# Fitting a minibinder to an RNA 2',3'-cyclic phosphodiesterase

The target is an RNA 2',3'-cyclic phosphodiesterase from Paracoccaceae, possibly one domain of the full protein.

Target sequence: MRSFLALPLPDDLAAQLAGFAGRLRVGRAMPEENIHLTLAFLGEQPVQALEDLNTELEVWRAPPATVDLAGLITMGGVVPSVLALKADGVDALHNQVKQVIRRAGITLPHRRFRGHVTLARLPHTPTANDAPALGRALEAHGAIRYPTVTLDTLSLYRSDLRPDGARYQRLADYPLRG

Starting minibinder: MRSEEERAKARAYAKRLMKEMQRRGLPITYAVAVDDPDNPDRFVFFNWDKNGRLYRLSISASRVLR

The predicted pose of the binder on its target:
């Protein structure tokens, strides 16, 4: 089962970001229901591993995250695959979540963590018009900032890839209470 | 946030930088200058080659806006 851990955004903020992403006209804009702050990709995991992770997360405690969403970034290598909004304030939570994942017996490859909210998926094979479209968005909106937000729920998602985009199913929620 | 005049200077710098890369044989076809969201004293220059590869350069604002 392909899965990840993320912080859902408040409905009004998710709607704002989806509207913004659509107006950029860059790549395939993320629909509102797919807007979230990714904390950890789990990749393909056996159901038992996800059940063990759920058990660990149910007893784990952490405070809500105070998050700043500011700045457009690209991700996914030298031919970028993602346009995202940079998210600051989640490094400590990410490190704690990584330790919970390890306690559940899940080993993940070492990857640099960059807190982010994906706004658009970029074409794997870009055409001549894709770089100017992305560049105009970065030039016009690269320094965009949103008000500080407090996020109080960690969620486990299933990810299913479809021809018309990824579909996410929220499997479990874990309140961040402190 | 930069003034419109400062953004115009940064765009001009991006064009000069791209032309210099092309003169040196690098296949850069498009470039923009963006404020660095983490470092207010710097610009990030995004440069695309003909194959869609993206290269980034960080340059001090004092040099860019000179």
């Amino acid at each position: 089962m392909r899965s990840f851990l993320a912080l859902p955004l408040p409905d009004d903020l998710a709607a704002q970001l989806a509207g913004f992403a659509g107006r950029l006209r860059v790549g395939r804009a993320m629909p509102e229901e797919n807007i979230h702050l990714t904390l950890a990709f789990l990749g393909e995991q056996p159901v038992q591993a996800l059940e063990d992770l759920n058990t660990e997360l149910e007893v784990w405690r952490a405070p809500p995250a105070t998050v700043d969403l500011a700045g457009l970034i690209t991700m996914g290598g030298v031919v970028p695959s993602v346009l995202a909004l940079k998210a600051d304030g989640v490094d400590a939570l990410h490190n704690q979540v990584k330790q919970v994942i390890r306690r559940a017996g899940i080993t993940l490859p070492h990857r640099r963590f960059r807190g982010h909210v994906t706004l658009a998926r970029l074409p794997h094979t870009p055409t001549a018009n894709d770089a100017p479209a992305l560049g105009r968005a970065l030039e016009a909106h690269g320094a965009i900032r949103y008000p500080t937000v407090t996020l109080d729920t960690l969620s486990l998602y299933r990810s299913d890839l479809r021809p018309d985009g990824a579909r996410y199913q929220r499997l479990a929620d874990y309140p961040l209470r402190g | 946030m930069r003034s419109e005049e400062e953004r115009a200077k940064a765009r001009a710098y991006a064009k000069r930088l791209m032309k210099e890369m092309q003169r040196r044989g690098l296949p850069i076809t498009y470039a923009v200058a963006v404020d660095d969201p983490d470092n207010p004293d710097r610009f990030v220059f995004f440069n695309w080659d003909k194959n869609g590869r993206l290269y980034r350069l960080s340059i001090s604002a004092s040099r860019v806006l000179r």

The site includes a target helix running through A128 to E139, strand residues G71 to T74 and K86, and loops carrying G77 to P80, R114, P126 and T127. The binder faces it mainly with three strands and a loop. It has 66 residues, so any higher number belongs to the target.

All structures here are modeled, and every effect on binding is a prediction rather than a measurement. Each variant is made from, and compared with, the best design so far, called the template.

## The binder's sheet and helix

Problem 1. Binder R11, in the helix, grazes target E139, while R53, in the third strand, rests against target V78. What does R11K+R53I do?

Solution. Predicted affinity is essentially unchanged, and the template stays. K11 still grazes E139 and I53 still meets V78, although L54 loses contact with T74. Lysine keeps the charge, and isoleucine can plausibly replace the nonpolar stem of arginine against a valine.

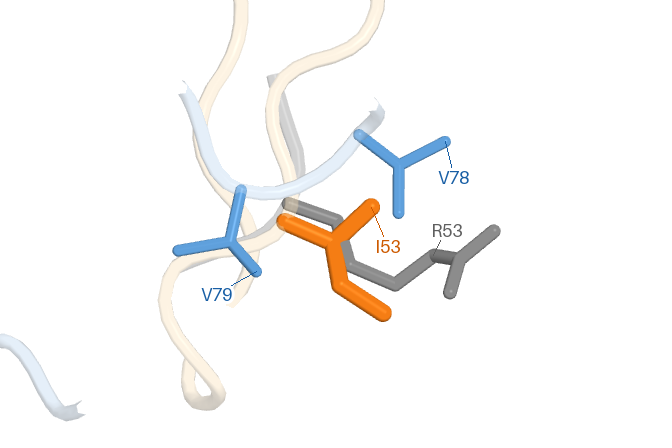
R53I beside target V78 and V79, with the old side chain gray, the new one orange and target residues blue. Only one of the repeated predictions is pictured each time, with dashes for its possible hydrogen bonds; the discussion ignores those that don't recur across predictions.

Problem 2. Binder F46, in the second strand, lies against target L138. G52, in the third, only brushes V78, V79, P80 and P126. How does F46M+G52M fare?

Solution. The pair is predicted to boost binding and becomes the template. M46 keeps the L138 contact, and M52 reaches P126, T127 and A128. Elsewhere, P37 moves from G71 to K86, W48 loses G135, and D38 gains a salt bridge with R114 while escaping the like charge of D88. Added packing or better charge pairing could be responsible, and neither change can be credited alone.

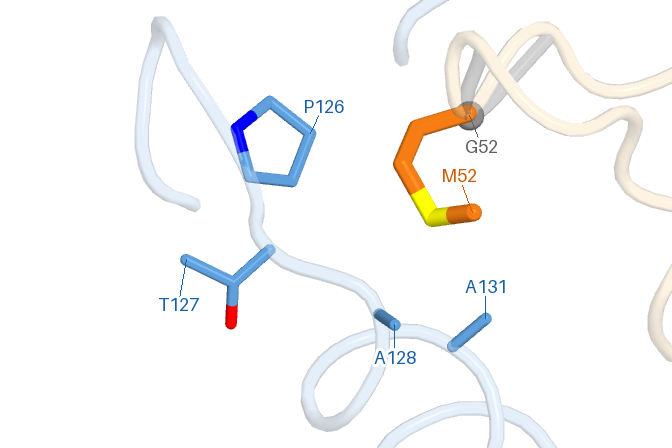
G52M with target P126, T127, A128 and A131.

Problem 3. Binder M52 covers target P126 to A128, and R53 leans on V78. What follows from M52G+R53N?

Solution. Predicted affinity decreases, so the template is kept. G52 only skims the target, N53 still touches V78, and W48 regains G135. Lost packing at 52 may contribute, but so may asparagine, which is short, polar and a poor match for valine.

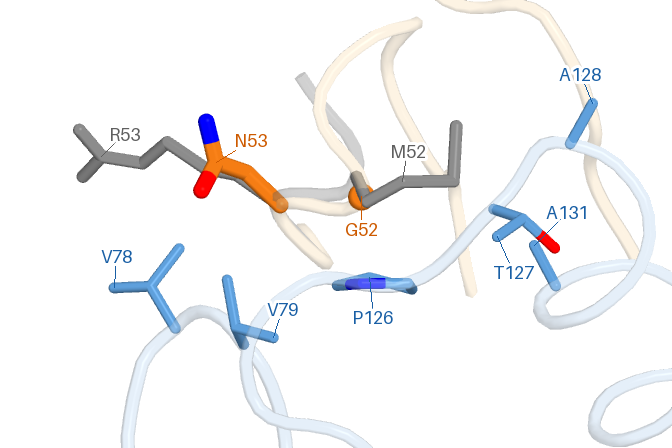
M52G+R53N with target V78, V79, P126 to A128 and A131.

Problem 4. In the template, binder R11 forms a salt bridge with target E139, and M46 contacts L138. What is the effect of R11M+M46G?

Solution. It is expected to hurt badly, and both changes are dropped. The model finds no reliable placement for the binder, so new contacts cannot be read. Methionine cannot form the salt bridge, and glycine offers L138 no side chain while tending to destabilize a strand. Either could matter.

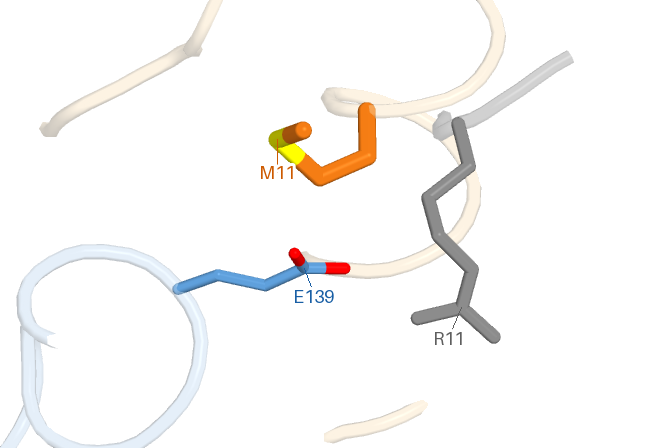
R11M near target E139.

Problem 5. In the binder's first strand, V32 sits against target G135 and A33 just reaches E139. How does V32Q+A33K compare?

Solution. Predicted affinity decreases sharply, the binding pose becomes uncertain, and the template stands. A glycine lets a neighbor come close to the target helix, a space that probably suits compact valine better than longer, polar glutamine. The lysine may also crowd the area, despite the nearby negative charge.

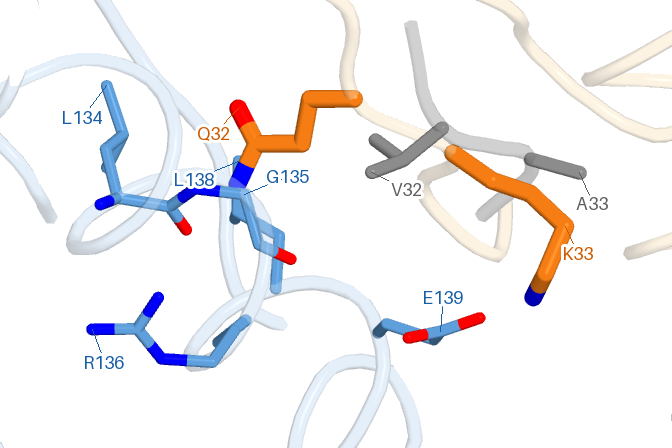
V32Q+A33K, overlaid on the earlier design's pose, with target L134, G135, R136, L138 and E139.

## The flanking strands and the binder's loop

Problem 6. Binder L54 makes a backbone hydrogen bond with target V78 and contacts P80, while R56 hydrogen-bonds to T74. What does L54I+R56Q do?

Solution. The predicted effect is negative, and neither change is kept. I54 preserves both of leucine's interactions, but Q56 hardly reaches T74. The shorter side chain and lost hydrogen bond at 56 are the likelier cause, though isoleucine's different shape may contribute.

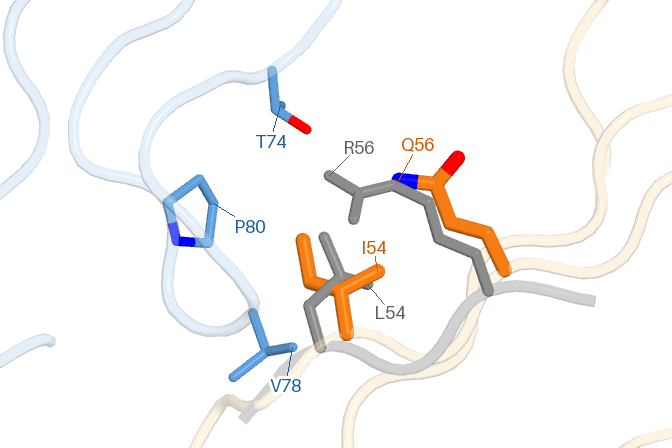
L54I+R56Q with target T74, V78 and P80.

Problem 7. Binder Y30, in the first strand, lies over target A131 and P132, and M52 over P126 to A128. What happens with Y30Q+M52I?

Solution. This is predicted to diminish binding greatly, leaving no trustworthy pose, and the template remains. An aromatic ring gives alanine and proline a broad surface that glutamine lacks. That makes Y30Q a reasonable suspect, but the isoleucine is not tested separately.

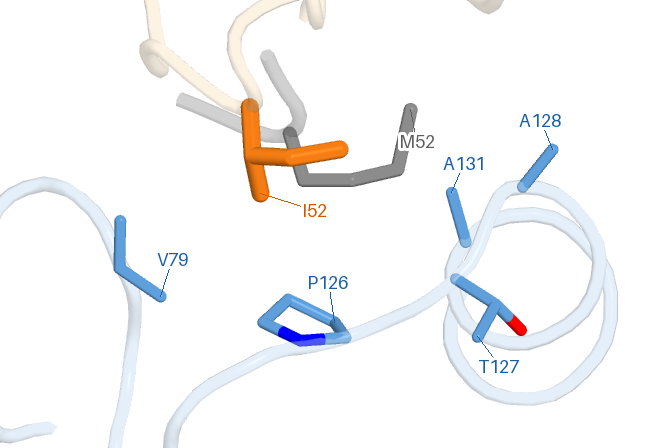
M52I, overlaid on the earlier design's pose, with target V79, P126 to A128 and A131.

Problem 8. Binder A33 is at the fringe of target E139, and M52 contacts P126 to A128. How does A33G+M52E fare?

Solution. Predicted affinity decreases steeply, so the variant is set aside. Its position on the target is unresolved. Glycine may loosen the first strand, while glutamate would bring a charge to an uncharged patch.

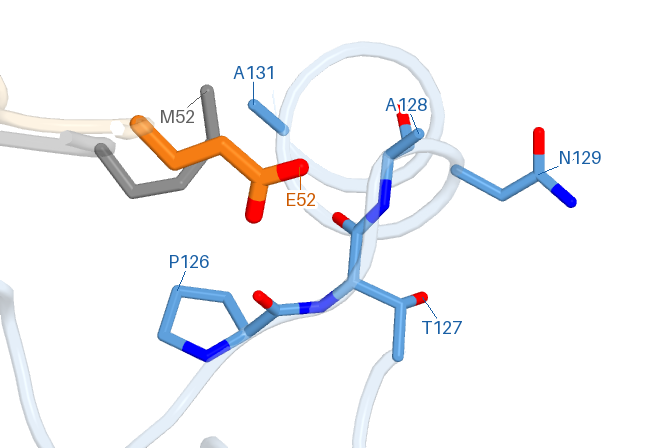
M52E with target P126, T127, A128, N129 and A131.

Problem 9. Binder P37, in a loop, touches target K86, and L54 meets V78 and P80. What follows from P37R+L54Y?

Solution. The pair is expected to hurt severely and is discarded, with no dependable pose to inspect. Arginine would put a positive charge beside K86, and tyrosine may be too bulky where the two backbones meet.

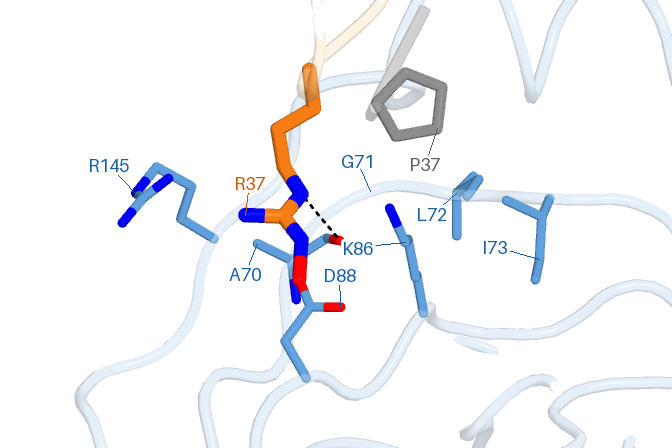
P37R with target A70 to I73, K86, D88 and R145.

## Position 52 and other parts of the interface

Problem 10. Binder N47, in the second strand, has no lasting contact with the target, while M52 covers P126 to A128. What does N47Y+M52G do?

Solution. The predicted effect is roughly neutral, and the template stays. Y47 makes no consistent contact, and G52 again only skims the target. W48 regains G135 and L54 regains T74, but D38 moves near the like charge of D88. Unless tyrosine compensates indirectly, methionine at 52 is dispensable, which shifts suspicion in Problem 3 toward R53N.

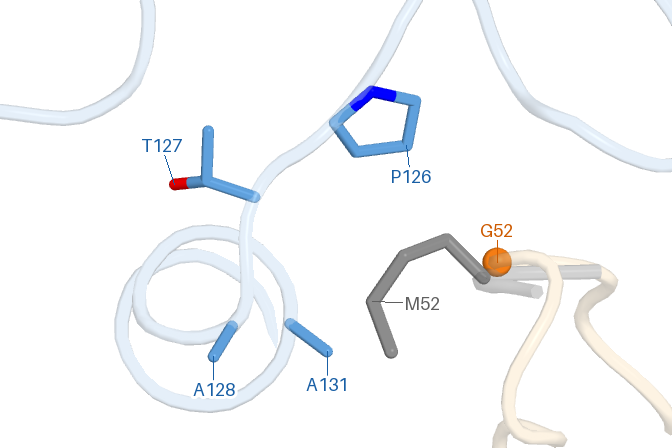
M52G with target P126, T127, A128 and A131.

Problem 11. Binder K15, in the helix, makes no persistent target contact, and M52 lies on P126 to A128. How does K15E+M52V compare?

Solution. Predicted affinity increases, and this variant becomes the template. V52 touches P126 and T127 but not A128, W48 recovers G135, and E15 stays clear of the target. Valine favors strands and may fit more neatly, while glutamate could alter the helix's charge balance. The contacts do not settle which matters.

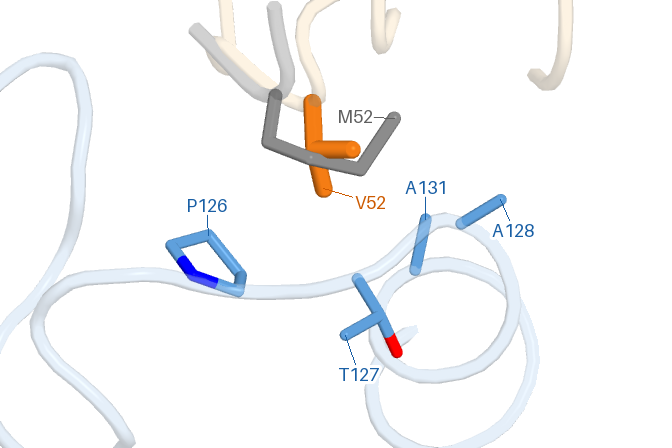
M52V with target P126, T127, A128 and A131.

Problem 12. Binder D38, in the loop, rests against target K86 and forms salt bridges with K86 and R114. V52 contacts P126 and T127. What is the effect of D38E+V52T?

Solution. It is predicted to diminish binding substantially, so neither change carries forward. E38 still touches K86 but trades both salt bridges for one with R112, and T52 keeps only P126. Since even glycine can be tolerated at 52, the displaced charge seems the stronger explanation, although threonine's hydroxyl could carry its own cost.

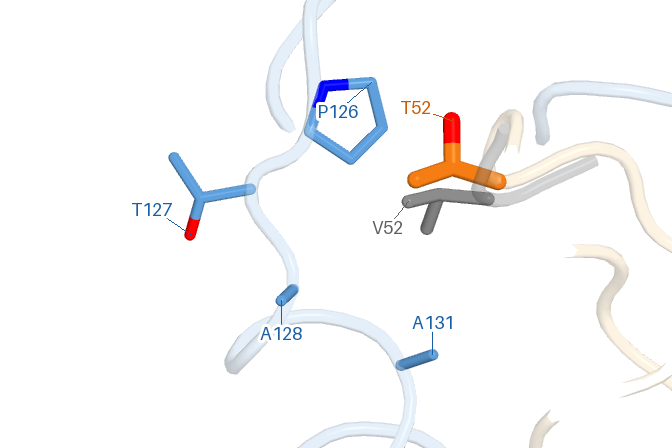
V52T with target P126, T127, A128 and A131.

Problem 13. Binder R11 pairs with target E139, and Y30 covers A131 and P132. What happens with R11K+Y30E?

Solution. The predicted effect is strongly negative, no pose is well supported, and the template is retained. Replacing the ring with a charge against nonpolar residues probably does most of the damage. R11K was tolerated in Problem 1, though that template had no salt bridge there to lose.

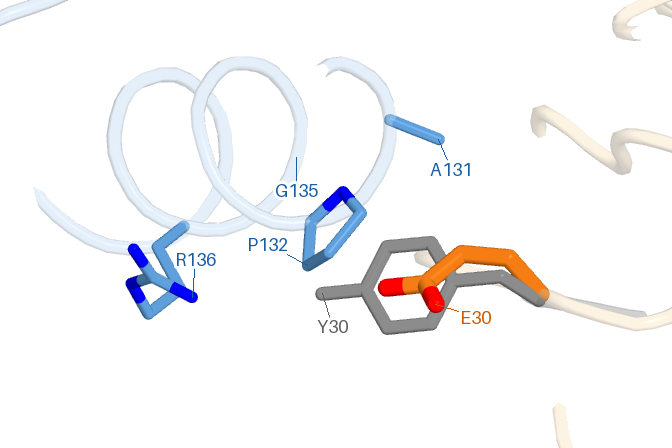
Y30E, overlaid on the earlier design's pose, with target A131, P132, G135 and R136.

Problem 14. Binder N51, in the loop before the third strand, has no regular target contact, and R53 leans on V78. How does N51D+R53N fare?

Solution. Predicted affinity decreases markedly, and the template holds. The binder cannot be placed with confidence. R53N again accompanies a loss, consistent with V78 preferring a more nonpolar partner, but aspartate may also disturb the loop.

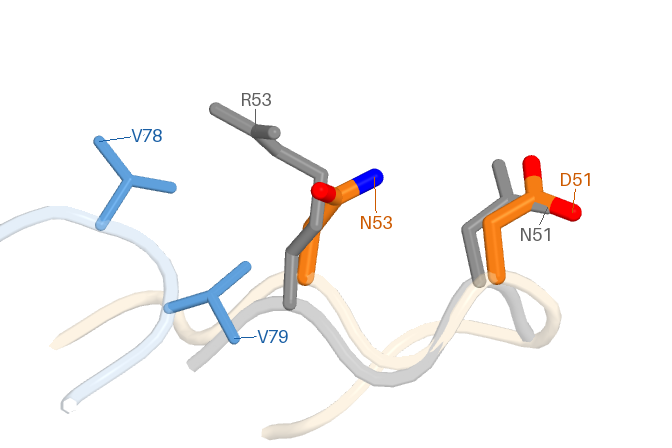
N51D+R53N near target V78 and V79.

Problem 15. Binder P37 now touches target I73 and K86, and Y55, in the third strand, contacts V78. What does P37A+Y55R do?

Solution. The pair is expected to help and becomes the template. A37 contacts G71 and K86, R55 has no sustained target contact, and W48 loses G135. Alanine may let the loop settle more comfortably, but the contacts do not clearly explain the gain or assign it to either change.

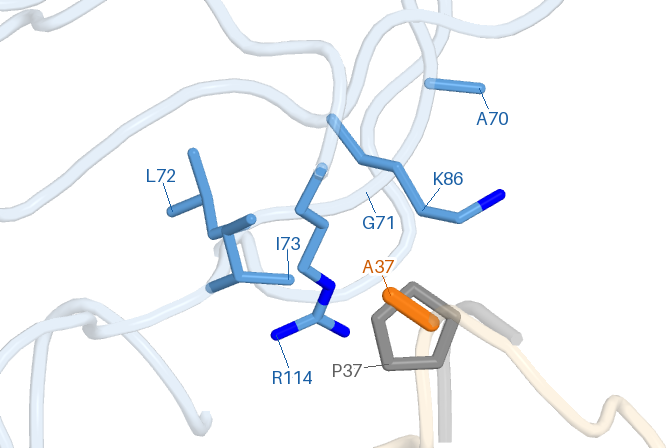
P37A with target A70 to I73, K86 and R114.

Problem 16. Binder Y30 lies on target A131 and P132, while R56 hydrogen-bonds to T74 and the backbone of G77. What follows from Y30W+R56K?

Solution. This is expected to hurt considerably, and the template is kept. W30 contacts the same two residues, whereas K56 holds T74 but loses G77. Arginine's branched tip probably bridges the two better than lysine's single amine, although the larger ring at 30 may also fit less well.

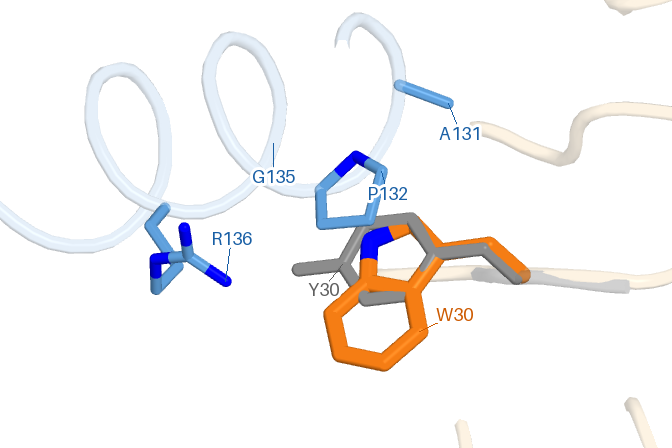
Y30W with target A131, P132, G135 and R136.

## What this target wants from a binder

The best design is the variant from Problem 15, which differs from the start by K15E+P37A+F46M+G52V+Y55R. Its modeled interface is confident, and its predicted binding is far better than the starting design's.

Final minibinder: MRSEEERAKARAYAERLMKEMQRRGLPITYAVAVDDADNPDRFVFMNWDKNVRLRRLSISASRVLR

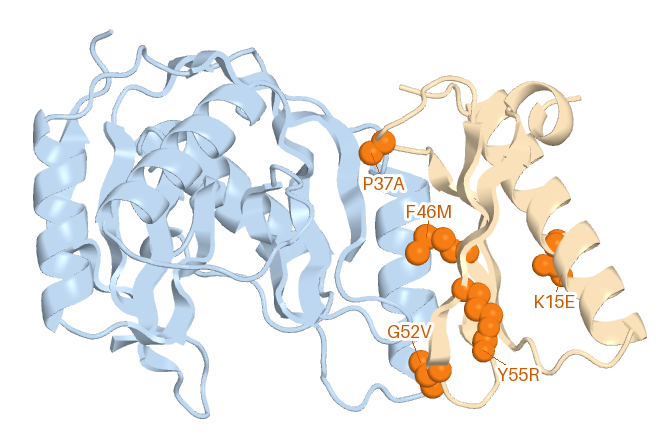
The final complex, with the target pale blue, the binder pale orange and side chains that differ from the start as orange spheres.

Because changes come in pairs, these preferences are inferences. Along the target helix, the predictions favor a largely nonpolar face: Y30 over A131 and P132, compact V32 against G135, W48 on A131 and L134, and V34 and M46 on L138. At the target loops, they favor valine at 52 by P126 and T127, a side chain with nonpolar surface at 53 by V78, and L54 against P80 with its backbone bonded to V78.

The favored polar anchors are R56 for T74 and G77, D38 for K86 and R114, and R11 for E139, with a small residue at 37 beside K86. The predictions argue against glutamine or glutamate at 30, long polar residues at 32 and 33, glycine at 33 or 46, polar residues at 52, asparagine at 53, and arginine at 37 together with tyrosine at 54. Even charge-preserving swaps at 38 and 56 accompany large predicted losses, suggesting that reach and shape matter there as well as charge.